# Antibody Fv variants against a cyanobacterial CARD domain-containing protein

The binder covers a mostly helical surface, together with a connecting loop, on a CARD domain-containing protein from Cyanophyceae. This surface mixes nonpolar side chains with charged ones, several of them arginines.

Target sequence, possibly one domain of the full protein: MKIERPDEQELTPEEQRELEKLRAIIEQAIADGIITKGERDRISSAMRSDGKVTRQELELVRTLITEKINAGELTTDYS

Starting Fv: VH: QVQLVQSGAEVKKPGASVKVSCKASGYTLISPVVHWVRQAPGQGLEWMGYIDLRDGVTKYNEKFKGKATMTSDTSASTAYMELSSLRSDDTAVYYCARAEEMELQFAYWGQGTTVTVSS VL: DIVMTQSPSTLSASVGDRVTITCKASQSVYTLVAWYQQKPGKAPKLLISDDNRLQSGVPSRFSGSGSGTEFTLTISSLQPDDFATYFCQQFYELPYTFGQGTKLEIK

The predicted pose of the binder on its target:
């Protein structure tokens, strides 16, 4: 990972902690190849927890969830 | 297809209150958070706050605290915003807006509710 | 609150022109800016989010760029349907804030 601009890739210690927390929540949610509504809601809540979001958090959700759903690699439970 | 449907236009006198509704139809991956955005005549857009339909938790733009009260009816997938002690400068179009699930940008907008405050 | 400042406020252009609208944030919002199109009497419509993520159904002549404090929306070849008001919005930090708008008018 390379920093192309001074402020694009740097996270504060708090932001880094929130990113790792979100990653853990996502990885637990997708472990069996199915993501439930409750798990999606939990992920959404974690993203809003401090009134900010980082690009890294959005990219994590998109990479681990959205892109995999679109590719058929992760199944959405709508119940 | 997601559709956000708002209640109809309102004409009110100063000092009255108004309650605007916003209901989602269709089942899809849509954020449970309903945002409210105001647009005064000929003006830009102002974010007013949100309500989470799951638990009723709210966050207000400080500018609108005391003016706006956001509530919800989760079983009906409906959000409400009440504006109190109306003044002429509350005349605006009020939109509800929602993101796709796990996104923050507003992909879905209601048609808007025009509130006119005149004596 | 993060202030979003758009320029120009009004832009006159002809069909076929390349147009660029600029938005400046009062502090870094990284890439977390969305662009909306609004026509008279209608709700805003999402065009682009963060960096150059084009919303489904939005024509490819629309593009976005920028990071940090300066952002642009570009329409590569203006069409009659593109005459509208355009808003940028940061979604990095609450309260979310919009630019004041750019009205794109036919020359």
């Amino acid at each position: 990972m390379k920093i192309e601009r001074p402020d694009e890739q740097e996270l504060t210690p708090e932001e880094q902690r929130e990113l790792e927390k979100l990653r853990a929540i996502i990885e637990q949610a997708i472990a069996d190849g199915i993501i439930t509504k409750g798990e999606r809601d939990r992920i959404s809540s974690a993203m809003r927890s401090d009134g900010k979001v980082t690009r890294q958090e959005l990219e994590l959700v998109r990479t681990l969830i959205t892109e995999k759903i679109n590719a058929g690699e992760l199944t959405t439970d709508y119940s | 297809q997601v559709q956000l449907v708002q209640s109809g236009a309102e004409v009110k006198k100063p000092g009255a209150s108004v309650k605007v509704s916003c209901k989602a139809s269709g089942y899809t991956l849509i954020s449970p958070v309903v945002h409210w955005v105001r647009q005064a005549p000929g003006q830009g857009l102002e974010w007013m706050g949100y309500i989470d339909l799951r638990d009723g938790v709210t966050k207000y733009n400080e500018k609108f605290k005391g003016k706006a009260t956001m509530t919800s009816d989760t079983s009906a997938s409906t959000a409400y915003m009440e504006l109190s002690s109306l003044r002429s400068d509350d005349t605006a179009v009020y939109y509800c807006a929602r993101a796709e699930e796990m996104e923050l940008q507003f992909a879905y907008w209601g048609q808007g509710t025009t509130v006119t405050v005149s004596s | 609150d993060i202030v979003m400042t758009q320029s120009p406020s009004t832009l006159s252009a002809s069909v076929g022109d390349r147009v660029t609208i600029t938005c400046k944030a009062s502090q870094s919002v990284y890439t977390l800016v969305a662009w909306y199109q609004q026509k008279p009497g209608k709700a805003p419509k999402l065009l682009i989010s963060d960096d150059n993520r084009l919303q489904s159904g939005v024509p490819s002549r629309f593009s976005g760029s920028g990071s940090g404090t300066e952002f642009t929306l570009t329409i590569s070849s203006l069409q009659p349907d593109d005459f509208a008001t355009y808003f940028c919005q940061q979604f990095y930090e609450l309260p979310y804030t919009f630019g004041q708008g750019t009205k794109l008018e036919i020359k």

Residues are numbered sequentially along each chain, not by an antibody convention. All structures and changes in binding come from computational prediction, and none is measured. Each step tests one mutation against the reference, the best design up to that point.

## Heavy-chain E103->R

Heavy-chain E103, in CDR-H3, forms a salt bridge with target R62. With arginine in its place, predicted binding is much weaker, and the Fv cannot be placed reliably on the target. The charge reversal probably turns an attraction into a repulsion.

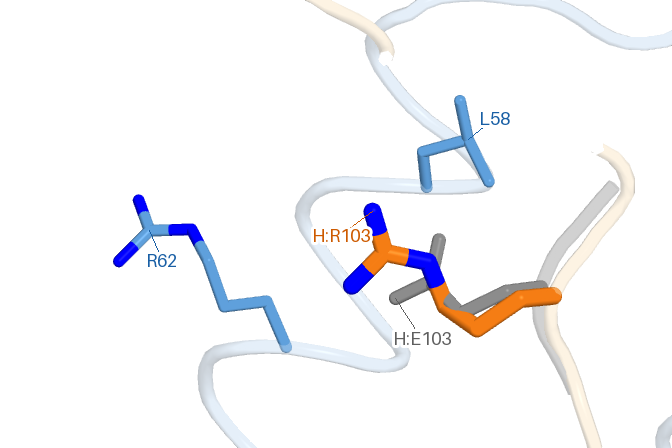
Heavy-chain E103->R near target L58 and R62, with the old side chain gray, the new one orange and target residues blue. Here and below, any dashes link polar atoms that lie close in one sampled model; some don't hold up in repeat predictions, and the text doesn't count them.

## Light-chain S49->W

The light-chain framework residue S49 only grazes target R62. Tryptophan greatly reduces predicted binding. The modelled complex is too uncertain to assign contacts, but the large ring may not fit where serine sits.

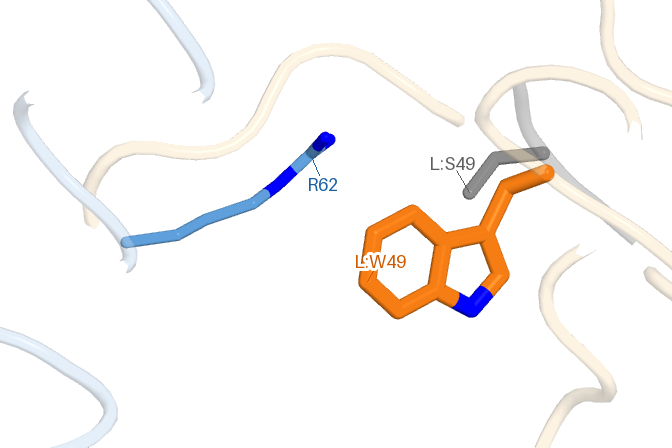
Light-chain S49->W beside target R62.

## Light-chain D50->E

In CDR-L2, light-chain D50 also makes a salt bridge with target R62. Lengthening it to glutamate leaves predicted binding about the same. The bridge persists, suggesting that either acid can reach the arginine.

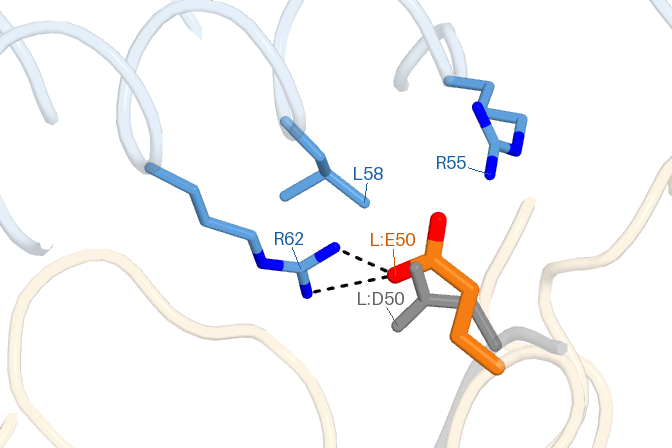
Light-chain D50->E with target R55, L58 and R62.

## Light-chain L94->H

Light-chain L94, in CDR-L3, rests against target G51, and their backbones share a hydrogen bond. Predicted binding is essentially unchanged with histidine. Both contacts survive, probably because they depend little on the side chain.

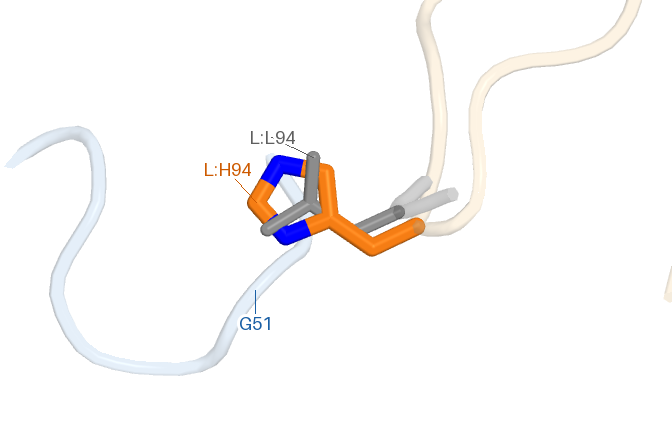
Light-chain L94->H beside target G51.

## Heavy-chain M102->L

Heavy-chain M102, in CDR-H3, lies against target R40, I43, V61 and I65. The modelled interaction holds steady with leucine. The new side chain trades target R40 for S44 but keeps the nonpolar partners, which may explain the similar result. The starting design remains the reference.

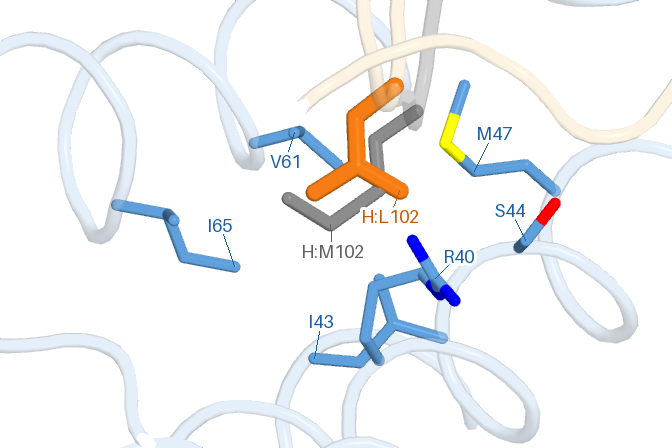
Heavy-chain M102->L among target R40, I43, S44, M47, V61 and I65.

## Heavy-chain E103->W

This step replaces heavy-chain E103, a salt-bridge partner of target R62, with tryptophan. The modelled interaction gets much weaker, and no dependable binding arrangement emerges. Since neutral and positive replacements fare alike, loss of the acid is a plausible common cause, although both also add bulk.

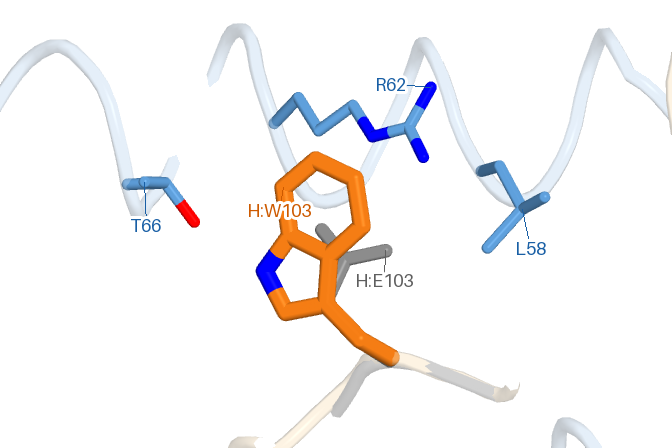
Heavy-chain E103->W superposed on the reference pose, with target L58, R62 and T66.

## Heavy-chain M102->F

Phenylalanine replaces heavy-chain M102, which contacts target R40, I43, V61 and I65. Predicted binding is improved, and the variant becomes the reference. The ring keeps those partners and adds target M47, so it probably fills this hydrophobic patch more completely than methionine or leucine. The gain comes despite the loss of a salt bridge between heavy-chain D52 and target R48.

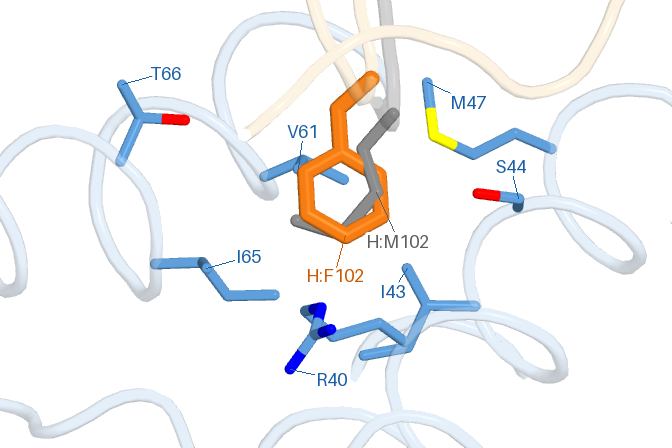
Heavy-chain M102->F among target R40, I43, M47, V61 and I65.

## Light-chain Y92->R

Light-chain Y92, in CDR-L3, touches target loop residues K52 and V53 and makes a backbone hydrogen bond with the latter. With arginine, the modelled interaction gets stronger, and the mutation is carried forward. The backbone pairing remains, while the new side chain forms a salt bridge with target E15 and a hydrogen bond to the backbone of target V53. These polar contacts likely account for the gain.

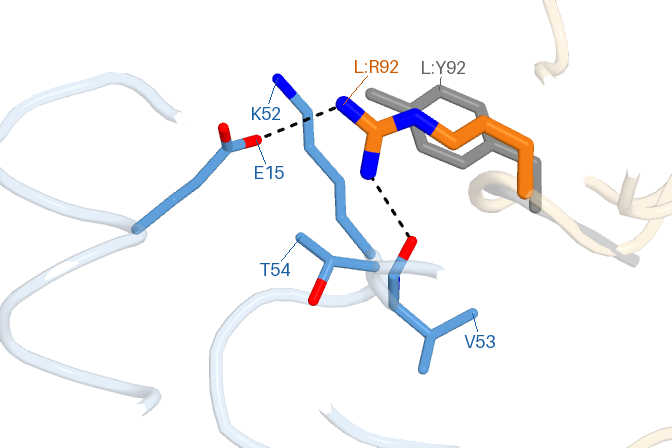
Light-chain Y92->R with target E15, K52, V53 and T54.

## Light-chain R92->S

Light-chain R92, now linking target E15 and V53, is shortened to serine. Predicted binding is reduced, so arginine stays. Serine makes only marginal contact with target V53, and the salt bridge and hydrogen bonds disappear. A long side chain may help hold this part of CDR-L3 against the target loop.

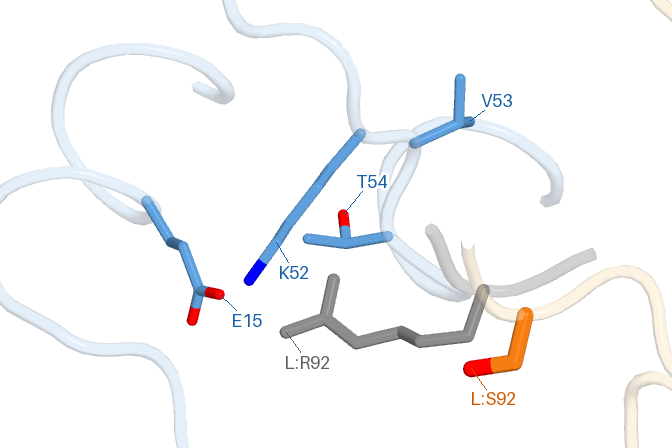
Light-chain R92->S with target E15, K52, V53 and T54.

## Heavy-chain L104->F

Heavy-chain L104, in CDR-H3, contacts target V53. Predicted binding is stronger with phenylalanine, which joins the reference. The ring reaches target M47, R48 and L58 as well as V53, apparently occupying a largely nonpolar space that leucine leaves open.

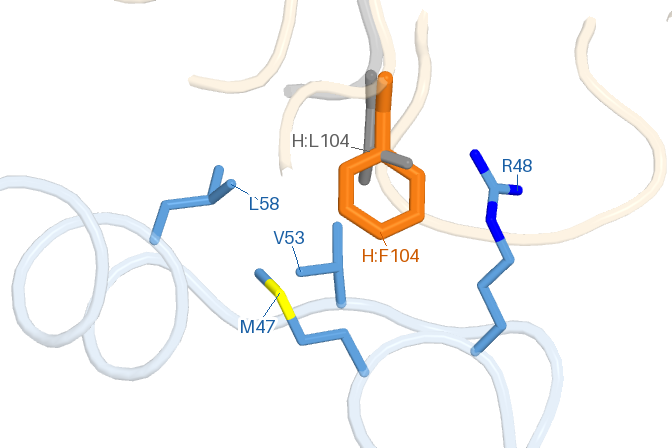
Heavy-chain L104->F among target M47, R48, V53 and L58.

## Light-chain S28->H

Light-chain S28, in CDR-L1, has no consistent partner on the target. Histidine makes little difference to predicted binding and is not retained. It just brushes target D7, probably too lightly to contribute.

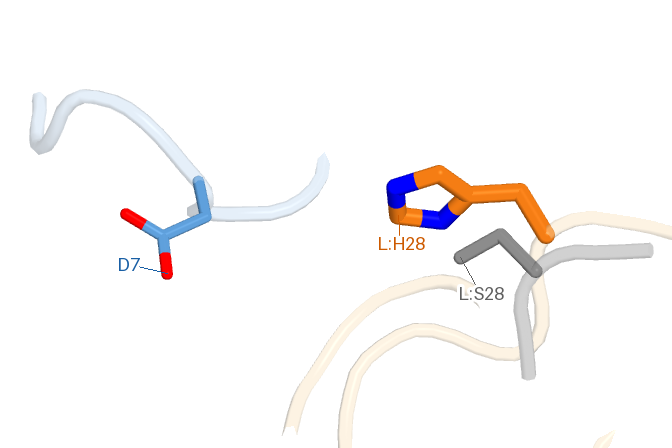
Light-chain S28->H near target D7.

## Light-chain D50->P

Proline takes the place of light-chain D50, which pairs with target R62. The modelled interaction gets weaker. Proline hardly contacts the arginine, and although neighboring light-chain D51 takes up a salt bridge with it, this does not appear to compensate. The tolerance for glutamate points to the lost charge as a cause, though proline may also distort the loop.

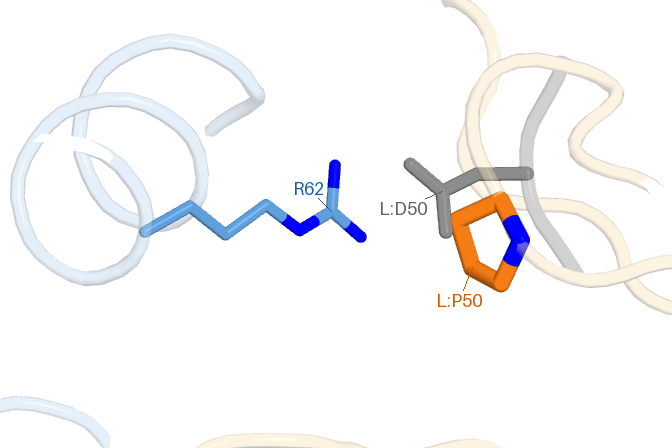
Light-chain D50->P beside target R62.

## Heavy-chain F104->E

Heavy-chain F104 sits among target M47, R48, V53 and L58. Changing it to glutamate sharply reduces predicted binding, and phenylalanine is kept. Of those contacts only V53 remains, and heavy-chain S31 loses its hydrogen bond to target R48. Lost packing and the cost of burying a charge probably both contribute, despite the arginine nearby.

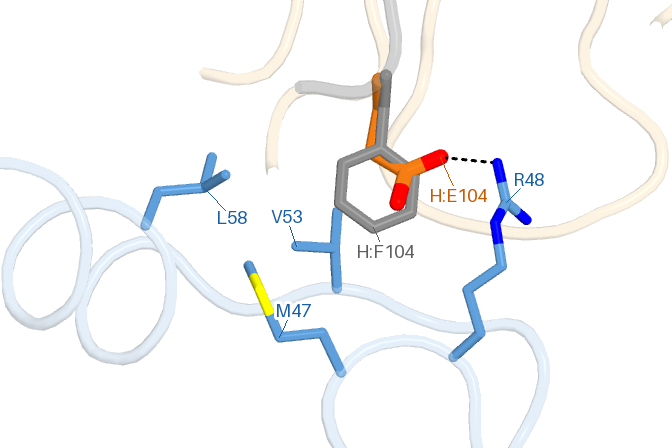
Heavy-chain F104->E among target M47, R48, V53 and L58.

## Light-chain E93->R

Light-chain E93, in CDR-L3, lies against target K52, without a salt bridge in the current reference. Predicted binding is about the same after reversal to arginine, so the reference stands. The contact persists, now between like charges, while light-chain L32 gains contacts with target T54 and R55. Any repulsion may be small or offset by this packing.

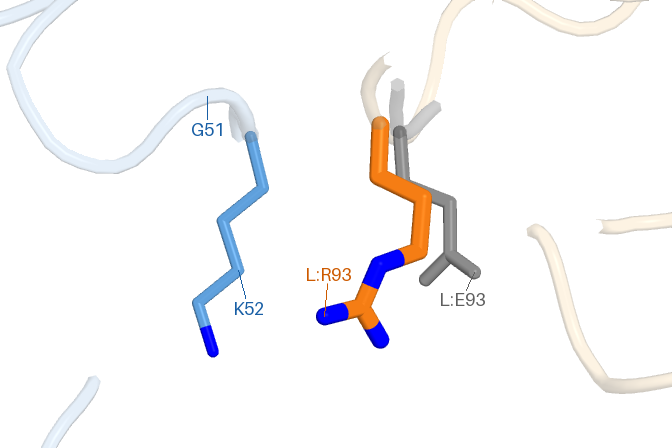
Light-chain E93->R with target G51 and K52.

## Heavy-chain F102->Y

Tyrosine adds a hydroxyl to heavy-chain F102, whose ring now meets target R40, I43, S44, M47, V61 and I65. The modelled interaction changes little, and phenylalanine stays. Tyrosine keeps all these partners except S44, suggesting that the ring is what matters. New contacts from heavy-chain Y27, L29 and E101 to target Y78 bring no evident net benefit.

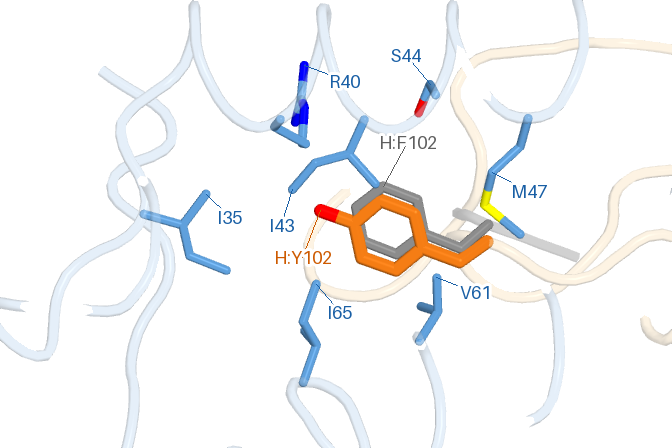
Heavy-chain F102->Y among target I35, R40, I43, S44, M47, V61 and I65.

## Heavy-chain S31->T

Heavy-chain S31, in CDR-H1, hydrogen-bonds to target R48. Threonine leaves predicted binding essentially unchanged and is not adopted. Only a glancing contact remains, so the hydrogen bond probably contributes little.

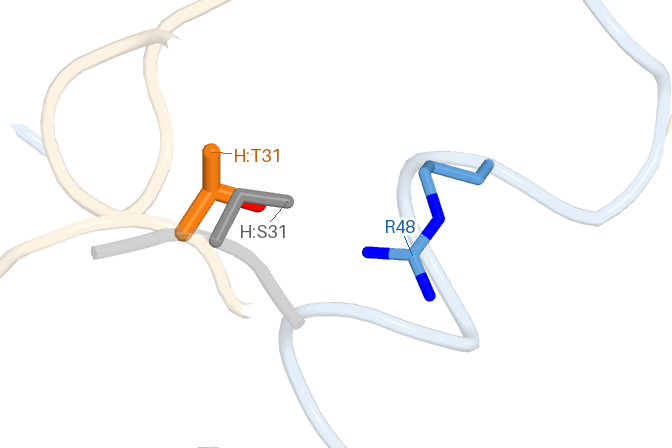
Heavy-chain S31->T beside target R48.

## Light-chain T31->V

Light-chain T31, in CDR-L1, lightly contacts target R55. With valine, predicted binding is comparable to that of the reference. Valine packs more closely against the arginine, and light-chain L32 gains contacts with target T54 and R55. The contacts do not explain why this brings no advantage.

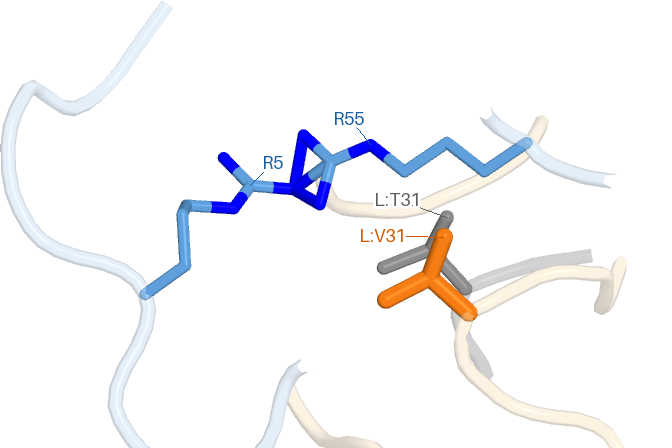
Light-chain T31->V with target R5 and R55.

## The resulting design

The best design carries heavy-chain M102->F + heavy-chain L104->F + light-chain Y92->R. Its predicted binding is much stronger than that of the starting Fv, and its interface is modelled with confidence.

Final Fv: VH: QVQLVQSGAEVKKPGASVKVSCKASGYTLISPVVHWVRQAPGQGLEWMGYIDLRDGVTKYNEKFKGKATMTSDTSASTAYMELSSLRSDDTAVYYCARAEEFEFQFAYWGQGTTVTVSS VL: DIVMTQSPSTLSASVGDRVTITCKASQSVYTLVAWYQQKPGKAPKLLISDDNRLQSGVPSRFSGSGSGTEFTLTISSLQPDDFATYFCQQFRELPYTFGQGTKLEIK

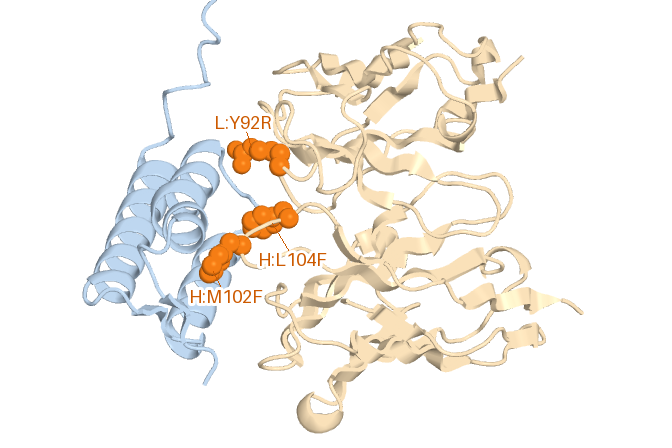
The whole final complex, with the target pale blue, the binder pale orange and side chains that differ from the start as orange spheres.

## What the predictions favor

The predictions favor a CDR-H3 that presents an acid between two aromatic rings. Phenylalanine or tyrosine at heavy-chain 102 covers target I43, M47, V61 and I65, while phenylalanine at heavy-chain 104 meets target M47, R48, V53 and L58. Between them, heavy-chain E103 pairs with target R62, supported by aspartate or glutamate at light-chain 50. Arginine is preferred at light-chain 92, where it reaches both target E15 and the backbone of target V53.

The substitutions tested at light-chain 28, 31, 93 and 94 and heavy-chain 31 are tolerated but offer no predicted gain. Serine at light-chain 92 and proline at light-chain 50 are disfavored. The largest predicted penalties come from arginine or tryptophan at heavy-chain 103, tryptophan at light-chain 49, and an acid in the nonpolar site at heavy-chain 104.